The starting design, a nanobody (VHH) directed at shikimate kinase from Burkholderia thailandensis, could not be placed on its target with any confidence. All structures and binding outcomes described here were computed, and none was measured.

Target sequence: MQARDPHVNVIFVGLMGAGKTTVGRAVARRLDRPFFDSDHEIEARTGARIPVIFELEGESGFRDREAQMIAELTQRENIVLATGGGAILRPENRKLLHERGLVVYLRANPHDLWLRTRKDKNRPLLQTDDPKAKLEALYEARDPLYRECAHFVIETGRPSVNGLVNMVLMQLEMAGIVAKPLQA

Starting nanobody: EVQLLESGGGEVQPGGSLRLSCAASGFTFSLSRMSWYRQAPGKQREWVSTINGNGRAYYAESVKGRFTISRDNAKNTLYLQMSSLRAEDTAVYYCAKTIFRASASMPGRQEYWGQGTLVTVKP

Predicted starting complex, target first:
């Protein structure tokens, strides 16, 4: 249908372990759109894993690269973008994400995030004496920023990946990004 | 709050050209995706073109290669240069800003519209 501009990016925000890459990749497949993960794109451009970037350039160096990558990716059209857990920390990133796409916050409580991430050794912020307490602190600090940036919030605790994908697609249909199947 | 005012419409012959303007206020124009839509008599409003804040542009297939969208962020003004005009381009043209609603009782997508400017391509 030509009633509305169909070239709207779909953007996922949320803490590590919330399912942004998994759900985002599945949504991209269902929409037949390119999928990008900003953290993976930073690694590809630099040739270095994120923990190495933190070690060599500090967090501020990584955040500079993250801001540049978000600005570049959001200038594209018809993409699905998964962002890193810290992507919303800078106000300029929140503005670009909010203005240049439909932003979905995949929200999970800290306990569920801990269960999903406790075996993941590639997350530098969780390599502490008490990773669950760290996740709780990150949630408290960042949840308001995710909600400020997002157009929709989807709770992730109960639905399967397919269930979450269907919930996202329903919101996209209501926003006029995806046509209803029955109207062929 | 959001205010959009289109101008530049008129009558032209087939194959002619026309430039539309839209003065915008009440929002951060330079960061916003801006669009043109049109509505022919008896038809639904349809999307014509969109430009993002940095100038990257997208077009409906029916106008691609004939219409050019542009913006002047210093003047808060959106433009549509139309060329090779055809009778089927006759419509009221609308400047638009799309808003995505954060959840609430009315979730979804809304366009703020100007009053429109009439373009008539003579048969």
């Amino acid at each position: 249908m030509q009633a509305r501009d169909p070239h709207v990016n779909v953007i996922f925000v949320g803490l590590m372990g919330a399912g942004k890459t998994t759900v985002g990749r599945a949504v991209a497949r269902r929409l037949d759109r390119p999928f990008f993960d900003s953290d993976h794109e930073i690694e590809a451009r630099t040739g270095a894993r994120i923990p190495v970037i933190f070690e060599l350039e500090g967090e501020s160096g990584f955040r500079d690269r993250e801001a540049q990558m978000i600005a570049e990716l959001t200038q594209r059209e018809n993409i699905v973008l998964a962002t890193g857990g810290g992507a919303i920390l800078r106000p300029e990133n929140r503005k670009l994400l909010h203005e240049r796409g439909l932003v979905v916050y995949l929200r999970a409580n800290p306990h569920d995030l801990w269960l999903r991430t406790r075996k993941d050794k590639n997350r530098p912020l969780l390599q502490t004496d008490d990773p669950k307490a760290k996740l709780e602190a990150l949630y408290e600090a960042r949840d308001p920023l995710y909600r400020e940036c997002a157009h929709f919030v989807i709770e992730t605790g109960r639905p399967s990946v397919n269930g979450l994908v269907n919930m996202v697609l329903m919101q996209l249909e209501m926003a006029g990004i995806v046509a209803k199947p029955l109207q062929a | 709050e959001v205010q959009l005012l289109e101008s530049g419409g008129g009558e032209v012959q087939p194959g002619g050209s026309l430039r539309l303007s839209c003065a915008a206020s009440g929002f951060t124009f330079s960061l916003s995706r801006m669009s043109w839509y049109r509505q022919a008599p008896g038809k639904q409003r349809e999307w014509v073109s969109t430009i993002n804040g940095n100038g990257r542009a997208y077009y409906a297939e029916s106008v691609k290669g004939r219409f050019t969208i542009s913006r002047d962020n210093a003047k808060n003004t959106l433009y549509l240069q139309m060329s090779s005009l055809r009778a089927e381009d006759t419509a009221v043209y609308y400047c638009a800003k799309t808003i995505f609603r954060a959840s609430a009782s009315m979730p979804g997508r809304q366009e703020y519209w100007g009053q429109g400017t009439l373009v008539t391509v003579k048969p």

Residues are numbered sequentially along each chain, not by an antibody scheme. Substitutions were made in the template, meaning the best nanobody so far.

Y58R+S103T scored about level with the starting design. It exchanged an aromatic ring in CDR2 for a positive charge and added a methyl group in CDR3. Neither nanobody had a reliable placement, so no contacts could be compared, and the starting design remained the template.

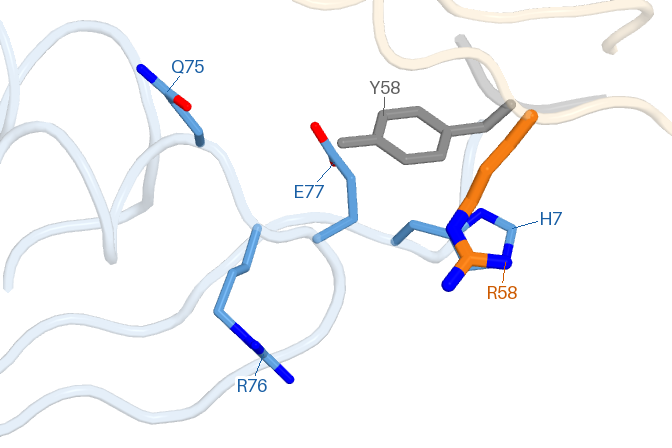
Y58R near target H7, Q75, R76 and E77, with the old side chain in gray, the new one in orange and target residues in blue. In every panel, a dashed line is a polar contact in that particular model; the text follows the consensus of the predictions, so the two can differ.

L31I+Y58H was predicted to strengthen binding greatly and became the template. The nanobody now had a defined position. In CDR1, I31 lay against the target helix bearing K95, L96 and E99, and its backbone hydrogen-bonded to target R100. In CDR2, H58 rested on target loop residues H7 and E77 and hydrogen-bonded to the latter. Isoleucine can cover the nonpolar parts of a helix surface, and histidine can donate a hydrogen bond to a carboxylate, but the gain could not be assigned to either substitution alone.

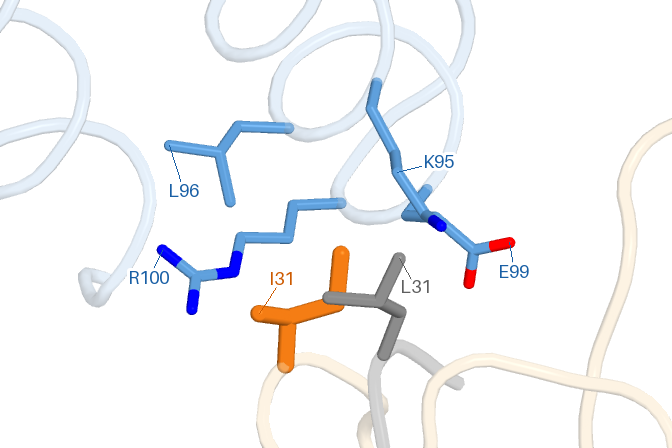
L31I beside target K95, L96, E99 and R100.

H58R made no appreciable difference to predicted binding and was not kept. Arginine still lay against target H7 and E77, with a salt bridge to E77 replacing the hydrogen bond. Elsewhere, binder R56 came near the like-charged target R76, and binder T28 lost contact with target K95. Either side chain at position 58 appeared able to partner the glutamate.

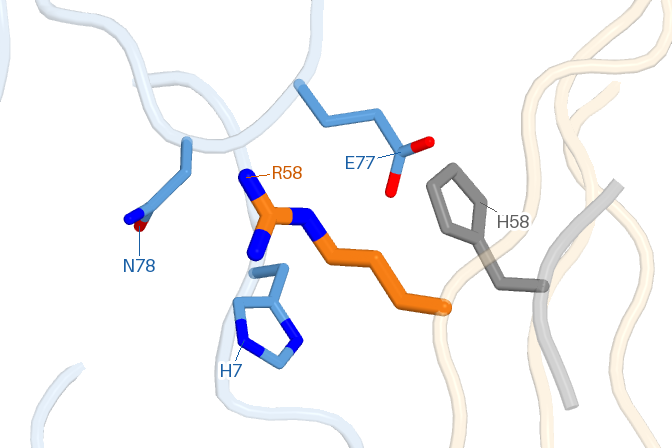
H58R with target H7, E77 and N78.

S32N+P107V was favored by the calculation and became the template. In CDR1, S32 had hydrogen-bonded to target E99, whereas N32 only grazed it. In CDR3, P107 had touched target F152, while V107 covered both L102 and F152 on the target's strands and made a backbone hydrogen bond to target Q171. Binder A102 lost contact with target H151. Valine offers a branched hydrophobic side chain and the backbone NH that proline lacks, a plausible source of the gain, although the two substitutions were not separated.

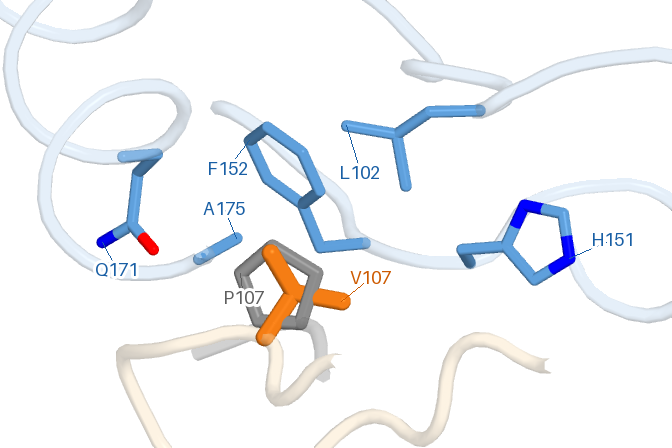
P107V among target L102, H151, F152, Q171 and A175.

M106Q left the predicted stability of the complex about the same, and the template was retained. Both side chains at this CDR3 position leaned on target M174, suggesting that a polar residue of similar length could serve there. Changes elsewhere ran both ways: binder R56 gained a salt bridge to target E77, while binder K97 lost one to target E99.

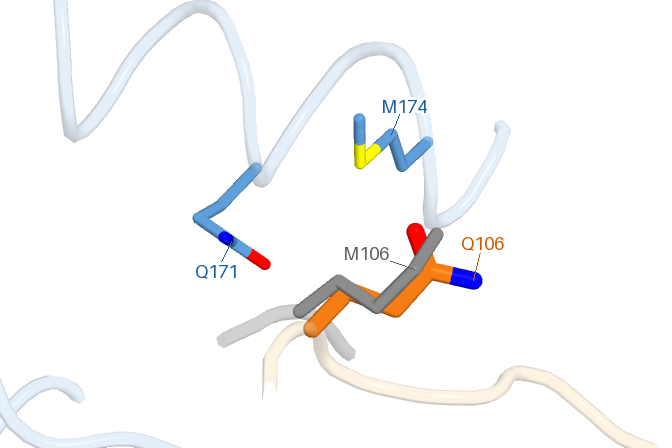
M106Q next to target Q171 and M174.

H58R+M106H scored neither clearly above nor below the template and was set aside. R58 again formed a salt bridge with target E77 and stayed against H7, while H106 took over methionine's contact with target M174. That contact had now survived with three different side chains, so it seemed to demand little specific chemistry.

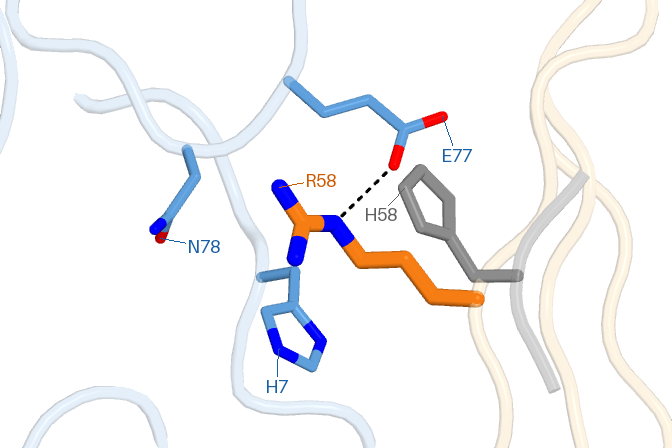
H58R, from H58R+M106H, with target H7, E77 and N78.

The predicted effect of R33N+T50S was neutral, so the template stood. In CDR1, R33 had hydrogen-bonded to the backbone of target H7, which the shorter N33 scarcely reached. In CDR2, S50 preserved threonine's hydrogen bond to target D5 but not its packing. New interactions, including a hydrogen bond from binder N54 to target Q75 and a salt bridge from binder R56 to target E77, may have offset these losses.

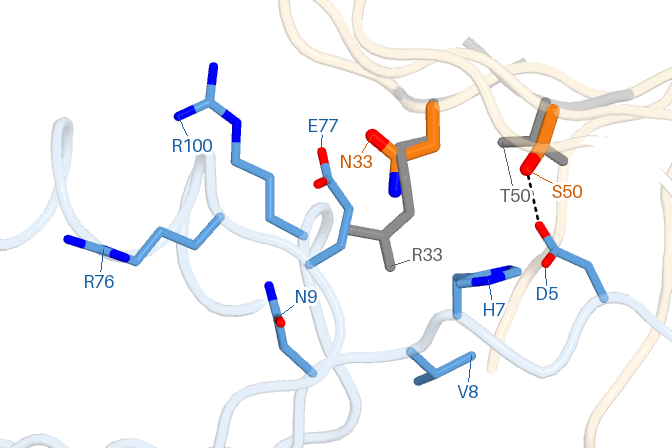
R33N+T50S with target D5, H7, V8, N9, R76, E77 and R100.

F100T was predicted to destabilize the complex severely and was discarded. The CDR3 phenylalanine had spanned a largely nonpolar patch formed by target V8, G101, L102, H151 and I177, of which threonine reached only L102 and H151. Binder I31 also lost its contact with target L96 and its hydrogen bond to target R100. This single substitution suggested that a large hydrophobic side chain was needed to bridge the patch and perhaps to steady the neighboring loop.

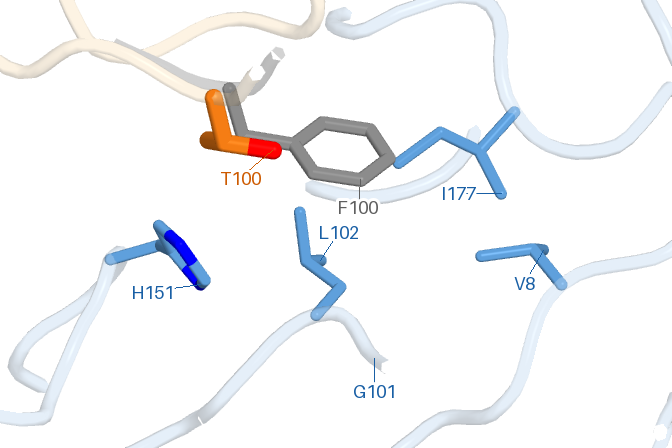
F100T among target V8, G101, L102, H151 and I177.

I31Y+H58S scored far below the template and was not carried forward. Y31 kept the contacts with target K95, L96 and R100 but not E99. S58 lost histidine's hydrogen bond to target E77 and hardly met H7, and the salt bridge between binder K97 and target E99 disappeared. Serine was probably too short to reach the glutamate, but this design alone could not show which substitution was responsible.

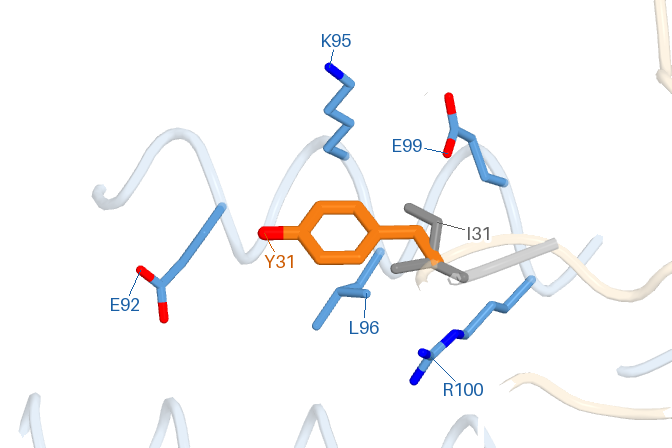
I31Y, from I31Y+H58S, with target E92, K95, L96, E99 and R100.

R33M+H58S was strongly disfavored by the calculation and was dropped. The nanobody could no longer be placed reliably, so its new contacts were unknown. In the template, R33 had hydrogen-bonded to the backbone of target H7 and H58 to target E77. Removing both polar anchors together may have been more than the interface could absorb.

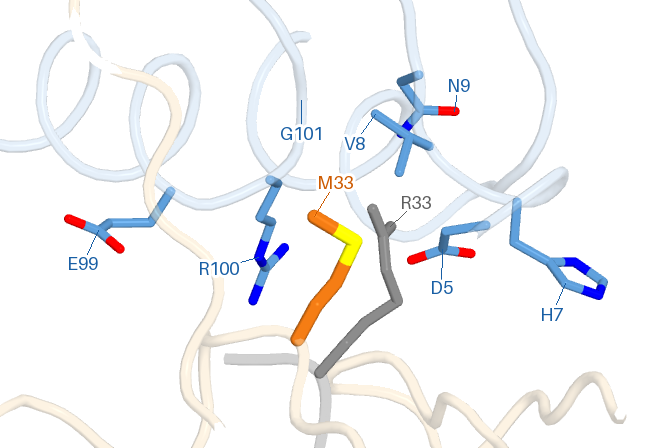
R33M with target D5, H7, V8, N9, E99, R100 and G101.

R33Y+R109A was predicted to weaken binding greatly, leaving the template unchanged. This design also lacked a dependable placement. In CDR3, R109 had lain along target R4, despite their like charges, and had formed hydrogen bonds with R4 and the backbone of D5. Alanine would offer little of that reach, and tyrosine might fit poorly at position 33. The earlier tolerance of N33 hinted at the loss of R109 as a cause without isolating it.

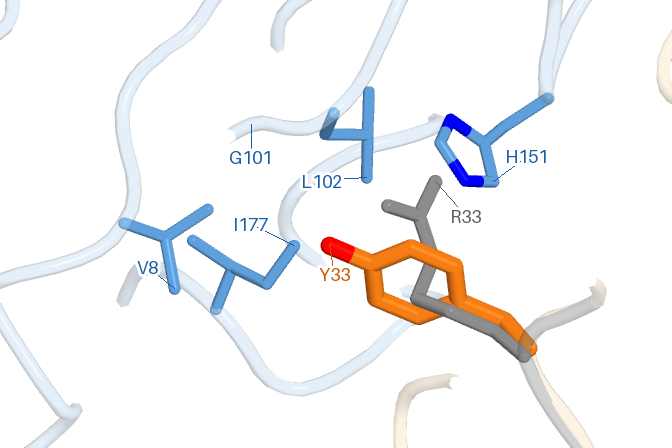
R33Y, with the old binder laid onto the new pose, near target V8, G101, L102, H151 and I177.

I31Y on its own had a large negative predicted effect and was rejected. Tyrosine again retained target K95, L96 and R100 while losing E99. Framework contacts with the target's N-terminus also shifted, as binder Y37 left R4 and binder W47 lost its backbone hydrogen bond to Q2. The contact between position 31 and E99 had also vanished in some neutral designs, so a likelier explanation was that the bulky ring changed how the whole nanobody sat. I31Y was thus sufficient for a large predicted loss without H58S.

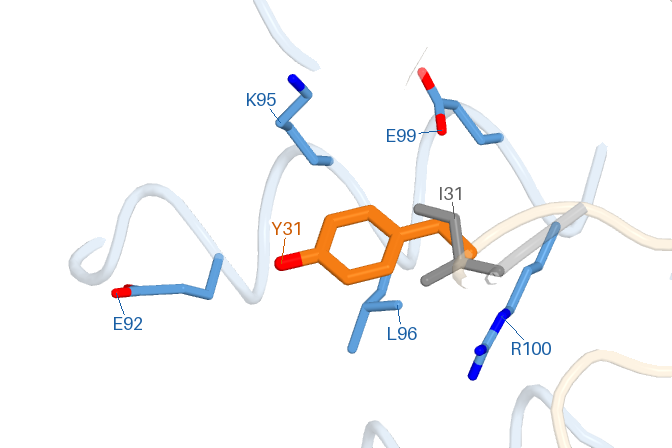
I31Y beside target E92, K95, L96, E99 and R100.

N54Q scored on a par with the template and was not adopted. In CDR2, N54 had rested on target Q75, and the longer glutamine added a hydrogen bond to it. Binder V107 and R109 gained backbone hydrogen bonds to target A175, while binder N52 lost its packing against target E77. The extra hydrogen bonds brought no clear predicted benefit.

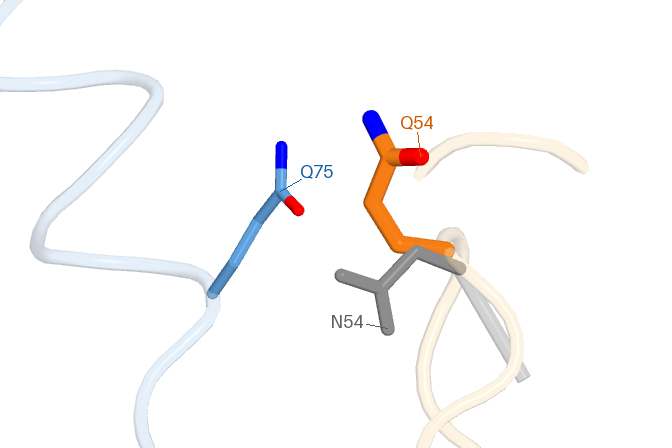
N54Q next to target Q75.

N54G was predicted to stabilize the complex and became the template. Glycine gave up nearly all contact with target Q75. In CDR3, A102 regained target H151, R109 gained packing and a hydrogen bond at target A175, and V107 moved off target F152. The local contacts did not explain the gain. Glycine may have eased the CDR2 turn in a way that neither asparagine nor glutamine could.

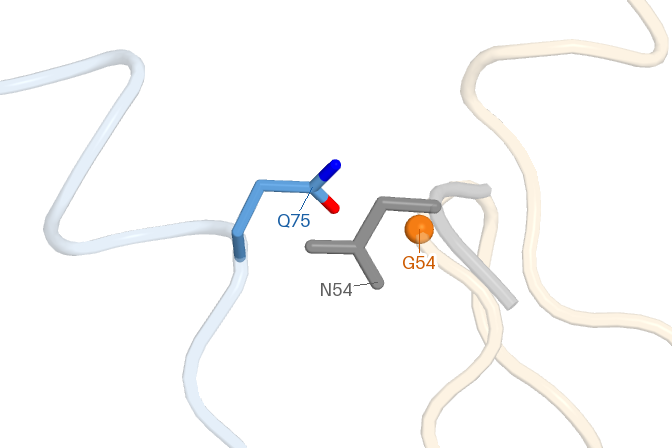
N54G next to target Q75.

T28D+R109P was heavily disfavored by the calculation and was not kept. In CDR1, D28 replaced a hydrogen bond to target K95 with a salt bridge. P109 touched target R4, A175 and I177 but made none of arginine's hydrogen bonds to R4, D5, A175 and G176, and binder Y37 lost its hold on target R4 and D5. Proline has neither a backbone NH nor a side-chain donor, which made it the more likely cause, although T28D was not tested separately.

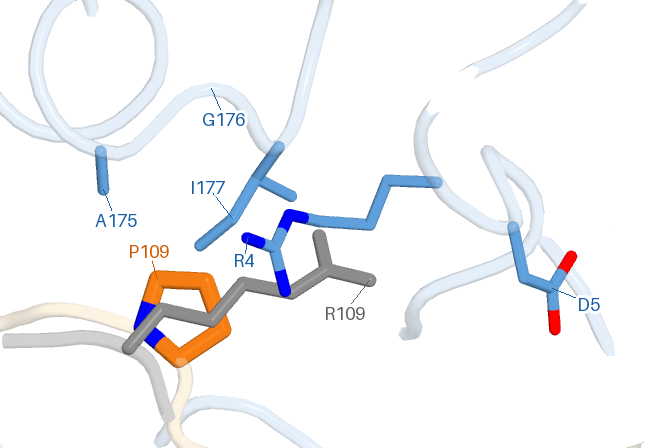
R109P among target R4, D5, A175, G176 and I177.

I31W+Q110F scored far below the template, which was retained. Like tyrosine, W31 kept target K95, L96 and R100 but lost E99. Binder T28 lost its hydrogen bond to target K95, and binder W47 came away from target Q2. Position 110 in CDR3 made no consistent target contact before or after. The resemblance to I31Y suggested that a large ring at position 31 was again the problem, though an indirect effect of F110 could not be excluded.

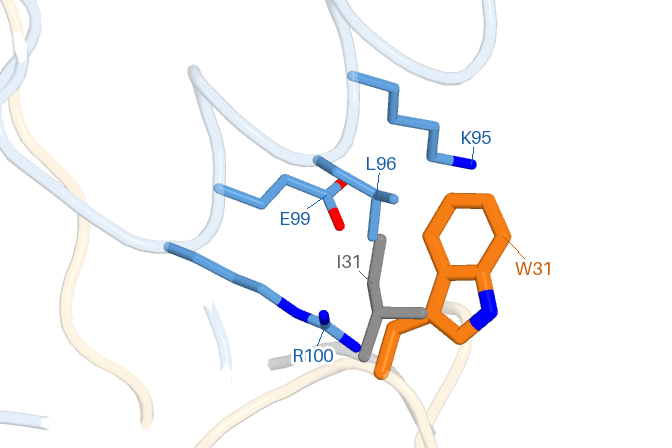
I31W beside target K95, L96, E99 and R100.

The best design overall was L31I+S32N+N54G+Y58H+P107V. It scored far above the starting design, and its interface was predicted with confidence.

Final nanobody: EVQLLESGGGEVQPGGSLRLSCAASGFTFSINRMSWYRQAPGKQREWVSTINGGGRAHYAESVKGRFTISRDNAKNTLYLQMSSLRAEDTAVYYCAKTIFRASASMVGRQEYWGQGTLVTVKP

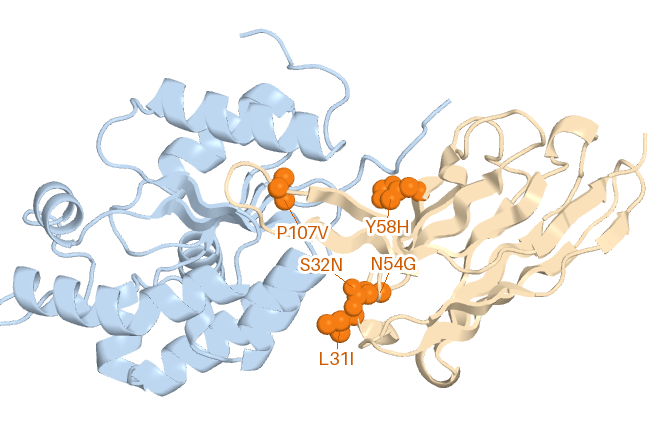
The whole final complex, with the target in pale blue, the binder in pale orange and the side chains that differ from the start as orange spheres.

Taken together, the predictions favored a binder with a hydrophobic CDR3 center. Binder F100, lying on target V8, L102, H151 and I177, appeared to need a large nonpolar side chain. Beside it, V107 covered target L102 and hydrogen-bonded through its backbone to Q171. On the target helix from K95 to R100, the calculation favored a compact aliphatic residue at binder position 31, accompanied by a hydrogen bond from T28 to target K95 and a salt bridge from K97 to target E99.

Around that center, the favored contacts were mostly polar. Target E77 was met by binder R33, N52 and either histidine or arginine at position 58. The target's N-terminal segment was held by framework Y37 and W47 together with R33, T50, E111 and R109, the last linking it by hydrogen bonds to target A175 and G176. Glycine was preferred at binder position 54, whereas position 106 accepted methionine, glutamine or histidine. The predictions argued against a small polar residue at position 100 and a bulky aromatic at 31. On the weaker evidence of paired substitutions, they also argued against serine at 58 and against replacing R109 with alanine or proline.